Q: The site on U6 snRNA-associated Sm-like protein LSm3 mixes greasy strand residues with charged ones. How can a nanobody cover the former while accommodating the latter?

The target sequence is: MADETEQLSQVILPVKEPLDLIRLSLDEKVYVKMRNERELRGRLHAFDQHLNMVLGDAEETVTTVEIDEETYEEVYKTAKRTIPMLFVRGDGVILVSPPMRVG

The starting nanobody is: EVQLLESGGGEVQPGGSLRLSCAASGFALSHSSMSWYRQAPGKQREWVSIIVRDGTTLYAESVKGRFTISRDNAKNTLYLQMSSLRAEDTAVYYCARSTWDDIYPGTDDFGYWGQGTLVTVKP

The predicted pose of the binder on its target:
């Protein structure tokens, strides 16, 4: 399993917003957690101050929960799809994470 | 029937400017998100810019500050104003309609591509 021993590159700036850190991920693969159990992974082509984003070759994972009528247990179902080019509205974004690196 | 027709391409010197047009029919541009793409010889098609239904615009880093996407709803026409052109901007440019909603992405490519217009930036 890949190790998270990445060198944390601290940029010591008068940074007040996460947007400055997202800029470092331009043209890199990013992870985006959305509302409604949706996760995205894709190359960050562009973003703005509202976290509107354009992702390339995005992988979307959506998780839903159903109740099994026989056992009364929660059943988690996931659906994945690949989208060549995806516009993401910022008001649905919970977090943006840079790619994990194996050093 | 949805149709998109690009025009305005041509040859230009480095540093020059061109304005591309995309005439749309069969739908109202104001109700759709629209994108420009380009494809250089031997390369994969790459995204250039988008204008969202609410007027939000985003640009690929390689063109930011040099290209401006806009639309004229009365003429149902999408534009790409290109300035400070470089040799690497040489490509066939396409407009495309996006079908995504506010929080769920659509696709740009379900038969809603134009024929393309060639832009050549001379060496």
């Amino acid at each position: 399993m890949a190790d998270e021993t990445e060198q944390l590159s601290q940029v010591i700036l008068p940074v007040k917003e996460p947007l400055d850190l997202i800029r470092l991920s331009l043209d890199e693969k990013v992870y985006v957690k959305m509302r409604n159990e949706r996760e995205l992974r894709g190359r960050l082509h562009a973003f703005d101050q509202h976290l509107n984003m354009v992702l390339g070759d995005a992988e979307e994972t959506v998780t839903t929960v159903e109740i099994d009528e026989e056992t009364y247990e929660e059943v988690y179902k996931t659906a994945k799809r690949t989208i060549p080019m995806l516009f993401v509205r910022g008001d649905g974004v919970i977090l943006v994470s840079p790619p994990m690196r194996v050093g | 029937e949805v149709q998109l027709l690009e025009s305005g391409g041509g040859e230009v010197q480095p540093g020059g400017s061109l304005r591309l047009s995309c005439a749309a029919s069969g739908f109202a541009l104001s109700h759709s998100s629209m994108s420009w793409y380009r494809q250089a010889p031997g390369k994969q098609r790459e995204w250039v810019s988008i204008i969202v239904r609410d007027g939000t615009t985003l640009y690929a880093e390689s063109v930011k500050g040099r290209f401006t996407i806009s639309r004229d709803n009365a003429k149902n026409t999408l534009y790409l104003q290109m300035s400070s052109l470089r040799a690497e901007d040489t490509a066939v440019y396409y407009c495309a309609r996006s079908t995504w909603d506010d929080i769920y992405p659509g696709t740009d490519d379900f038969g809603y591509w134009g024929q393309g217009t060639l832009v050549t930036v001379k060496p």

A: It must match both shape and polarity. All structures and binding effects here are computed, not measured. Numbering is sequential along each chain, not an antibody scheme.

Q: Following p.Val52Tyr in CDR2, how does binding compare with the starting design?

A: It is predicted to be worse. Binder Val52 rests against target Phe87, while the tyrosine design has no reliable placement. The larger ring may not fit.

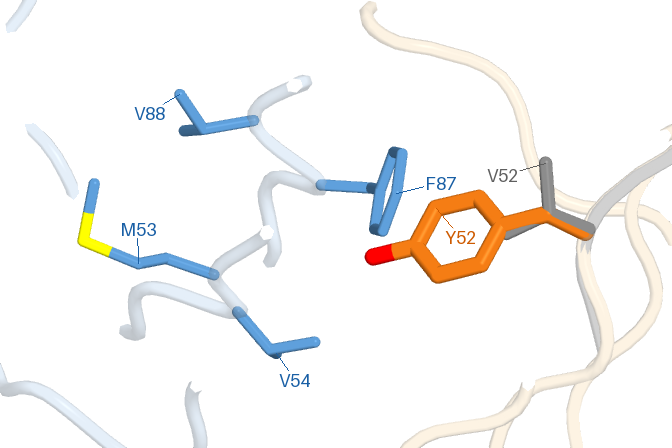
The p.Val52Tyr change on the earlier pose, with the old side chain gray, the new orange, and target Met53, Val54, Phe87 and Val88 blue. Here and below, any dashes link polar atoms that lie close in one sampled model; the text goes by what most predictions agree on, which may be fewer bonds.

Q: Does p.Tyr104Val in CDR3 improve or worsen binding?

A: Neither; the prediction looks neutral, so tyrosine stays. It only grazes target Arg38, and valine grazes Arg38 and Arg81, so little seems at stake in this pose.

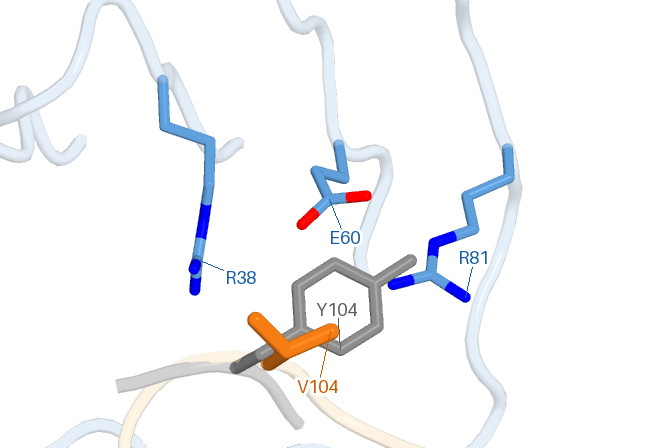
The p.Tyr104Val change beside target Arg38, Glu60 and Arg81.

Q: Is p.Asp102Lys in CDR3 worse than the running best?

A: Yes, predicted binding is worse. Aspartate lies against target Arg89; with lysine, the pose becomes uncertain, possibly through repulsion between positive charges.

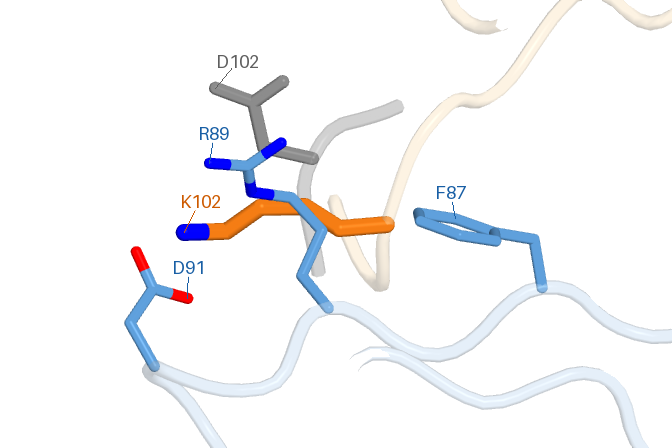
The p.Asp102Lys change on the earlier pose, with target Phe87, Arg89 and Asp91.

Q: Following p.Gly106Ser in CDR3, how does the binder compare?

A: It is expected to bind comparably. Neither residue keeps a stable contact with the target, and glycine stays.

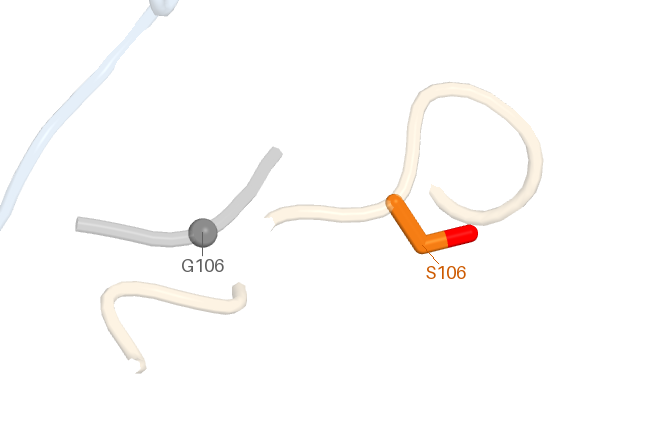
The p.Gly106Ser change, with the old binder laid onto the new pose.

Q: Does p.Ile50Val in CDR2 help or hurt?

A: It hurts predicted binding. Isoleucine presses on target Phe87, and the valine design lacks a dependable pose. Losing one carbon may loosen the cover over that ring.

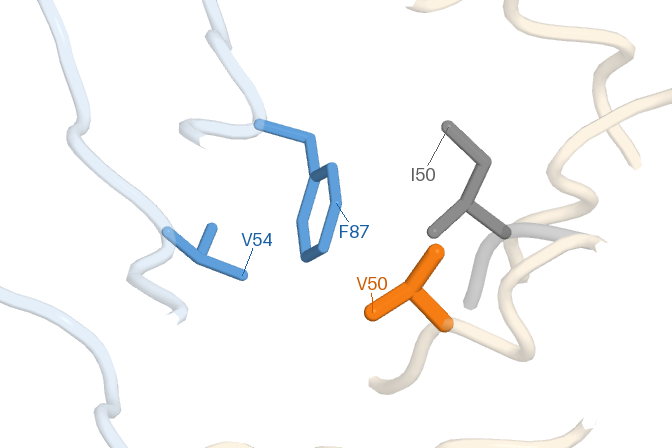
The p.Ile50Val change beside target Val54 and Phe87.

Q: Is p.Asp108Lys in CDR3 worse at binding?

A: Yes, far worse in the prediction. Aspartate has no persistent target contact, yet lysine leaves the placement unresolved. The contacts do not explain this.

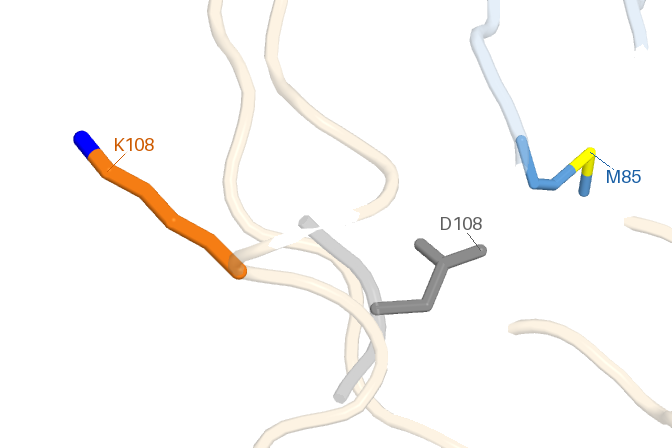
The p.Asp108Lys change on the earlier pose, with target Met85.

Q: How does the binder fare after p.Leu58Asn in CDR2?

A: It is predicted to bind far worse. Leucine nestles among target Phe47, Asp48, Asn52, Met53, Val54 and Phe87. Asparagine yields no trustworthy pose, probably because burying its polar amide in this largely hydrophobic patch is costly.

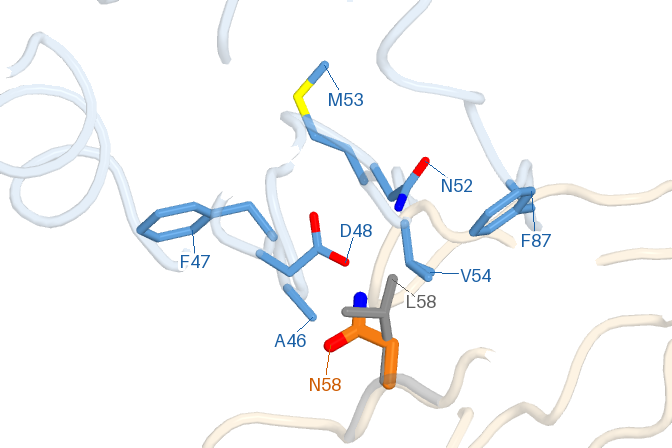
The p.Leu58Asn change on the earlier pose, with target residues including Phe47, Met53, Val54 and Phe87.

Q: Can you tell me whether p.Ile103Asp in CDR3 improves or worsens binding?

A: It improves predicted binding and becomes the running best. Isoleucine has a backbone hydrogen bond to target Arg38, whereas aspartate holds no lasting contact, so contacts do not account for the gain. A negative charge may suit the site's arginines.

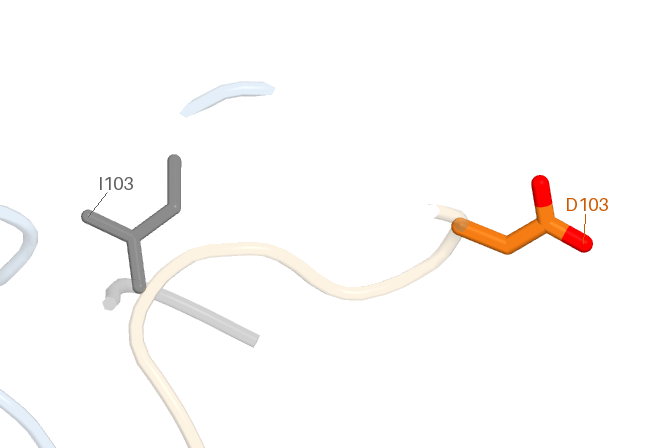
The p.Ile103Asp change, with the old binder laid onto the new pose.

Q: Is p.Gly106Ile worse than that running best?

A: No, it is predicted to be better, and it is kept. Glycine only brushes target Phe87 and Arg89. Isoleucine packs against Phe87, and their backbones share a hydrogen bond. Its branched side chain may favor the extended shape that such pairing needs.

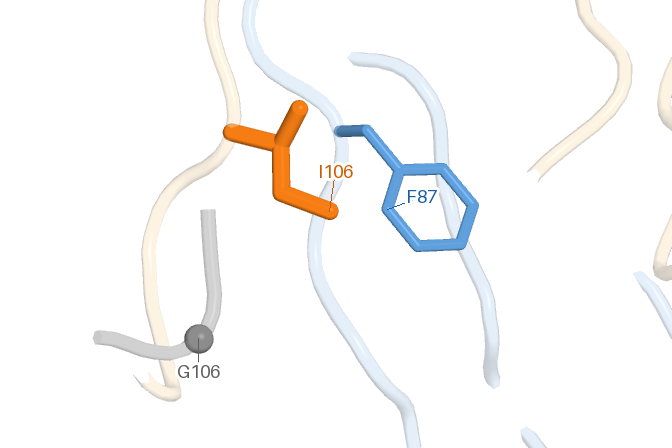
The p.Gly106Ile change beside target Phe87, with the old binder laid onto the new pose.

Q: Following p.Thr56Ala in CDR2, how does binding compare?

A: It is computed to be far worse. Threonine lightly touches target Asp48 and Asn52, and alanine only Asn52. So small a difference leaves the large loss unexplained.

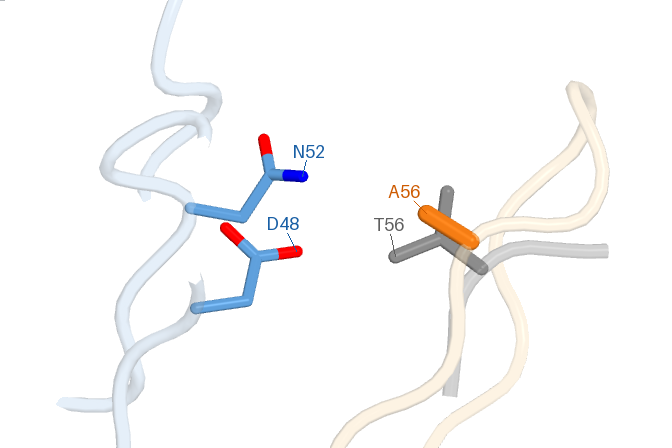
The p.Thr56Ala change beside target Asp48 and Asn52.

Q: Does p.Asp108Ala improve or worsen binding?

A: Neither, by prediction, so aspartate stays. It now skims target Met85, and alanine gives up that marginal contact. The negative charge seems dispensable in this design.

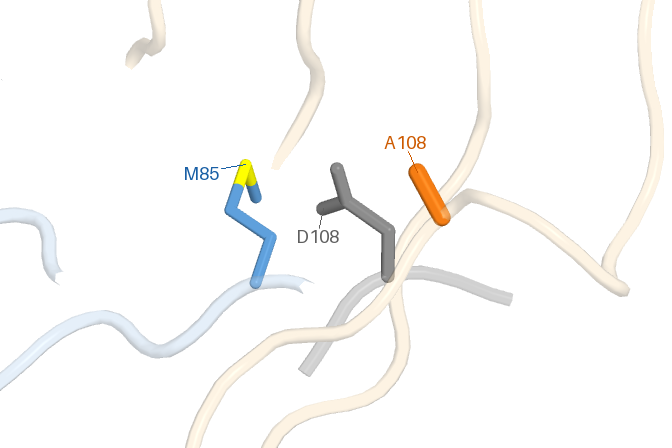
The p.Asp108Ala change beside target Met85.

Q: Is p.Pro105Ser in CDR3 worse at binding?

A: No, modelled binding is better, and serine is carried forward. Proline barely reaches target Leu86 and Phe87; serine hydrogen-bonds to target Arg38 and rests on Leu86. Binder Tyr104 also gains packing against target Arg35 and Asp91, plus a backbone-to-backbone hydrogen bond with Arg89. Removing proline's constraint may let the loop settle.

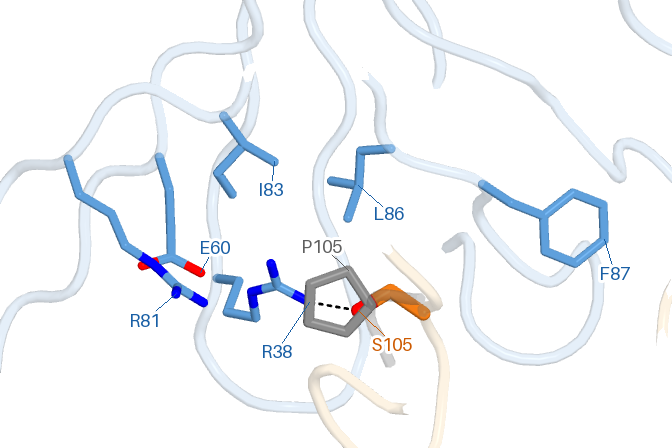
The p.Pro105Ser change among target residues including Arg38, Leu86 and Phe87.

Q: How does p.Thr56Arg compare with the running best?

A: It is predicted to bind worse. Threonine's light contacts give way to a hydrogen bond with target Asn52, but the new positive charge sits near target Arg89. Repulsion may outweigh the bond.

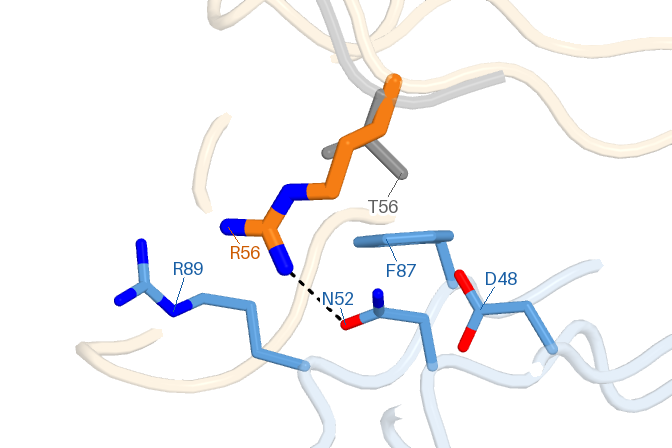
The p.Thr56Arg change beside target Asp48, Asn52, Phe87 and Arg89.

Q: Does p.Asp108Tyr strengthen or weaken binding?

A: It weakens predicted binding. Aspartate now packs against target Met85, which tyrosine scarcely touches. Binder Thr107 gains contact with target Ile83 but loses its hydrogen bond to the Met85 backbone, suggesting that the bulky ring displaces the loop.

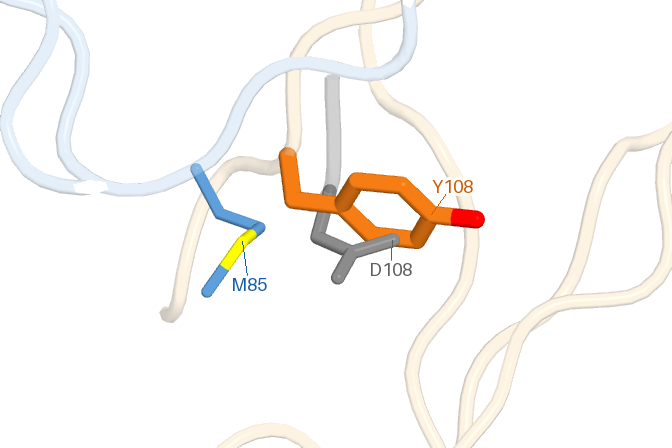
The p.Asp108Tyr change beside target Met85.

Q: Is p.Ile106Thr worse than the running best?

A: Yes, it is modelled as worse. Threonine meets target Ile83 and Leu86 instead of Phe87, whose backbone now pairs with binder Ser105. Binder Tyr104 trades target Arg35 and Arg89 for Glu60 and Leu86, and binder Tyr37 loses target Met85. The loop appears to slip along the strand without isoleucine's larger hydrophobic group.

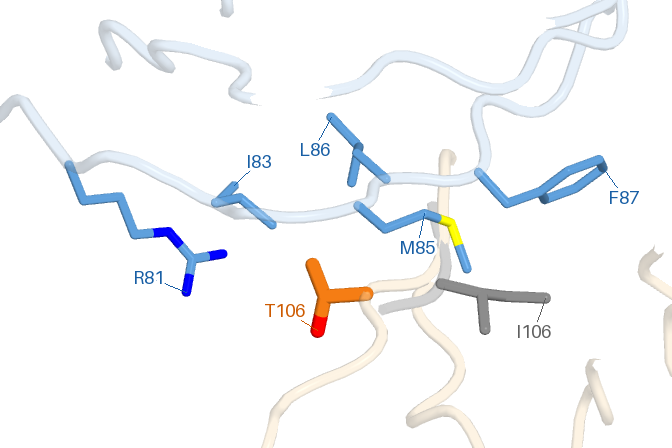
The p.Ile106Thr change beside target Arg81, Ile83, Met85, Leu86 and Phe87.

Q: Following p.Tyr104Gly, how does the binder compare?

A: It is expected to bind far worse. Tyrosine now lies against target Met34, Arg35, Asn36, Asp91 and Gly92 and pairs backbones with Arg89; glycine merely grazes Arg89. Valine's neutral result comes from a design lacking those contacts, so this position's value probably depends on the surrounding loop.

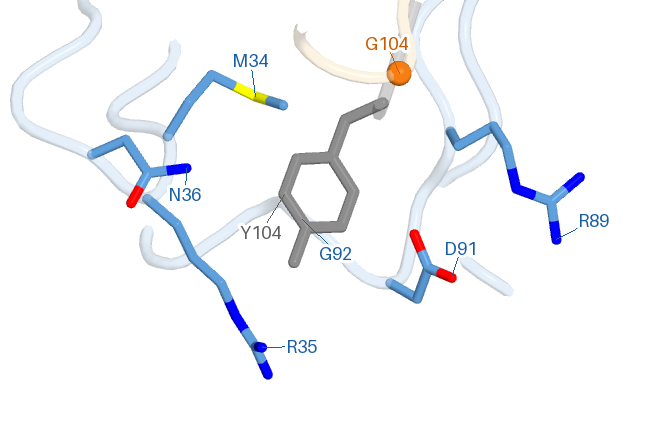
The p.Tyr104Gly change beside target Met34, Arg35, Asn36, Arg89, Asp91 and Gly92.

Q: Which design is best overall?

A: The one combining p.Ile103Asp, p.Pro105Ser and p.Gly106Ile. It is predicted to bind far better than the start, with moderate confidence in its interface.

Its sequence is: EVQLLESGGGEVQPGGSLRLSCAASGFALSHSSMSWYRQAPGKQREWVSIIVRDGTTLYAESVKGRFTISRDNAKNTLYLQMSSLRAEDTAVYYCARSTWDDDYSITDDFGYWGQGTLVTVKP

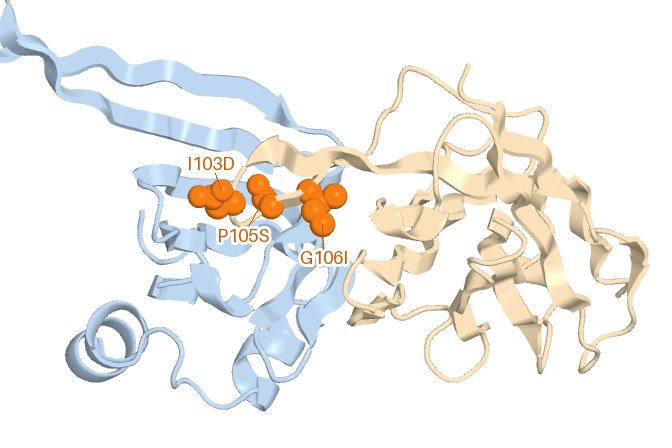
The final complex, with the target pale blue, the binder pale orange and the changed side chains as orange spheres.

Q: What does this target want from a binder?

A: The predictions favor closely fitted aliphatic side chains around target Phe87: binder Ile50, Val52, Leu58 and Ile106. The framework aromatics Tyr37 and Trp47 cover target Met85, though no change tests them.

They also favor a CDR3 that hydrogen-bonds along the target backbone, with binder Tyr104, Ile106 and Thr107 meeting target Arg89, Phe87 and Met85 respectively. That arrangement goes with a broad ring at binder position 104 and a small polar residue at 105. Acidic residues suit the preceding stretch: binder Asp101 and Asp102 form salt bridges with target Arg38, Asp101 also reaches target Arg81, and binder Asp103 is favored without a stable contact.

In the binder, the predictions argue against trimming Ile50, placing tyrosine at 52 or 108, making 58 or 106 polar, or stripping the ring from an engaged Tyr104. They favor keeping Thr56 and avoiding positive charge at 56, 102 and 108.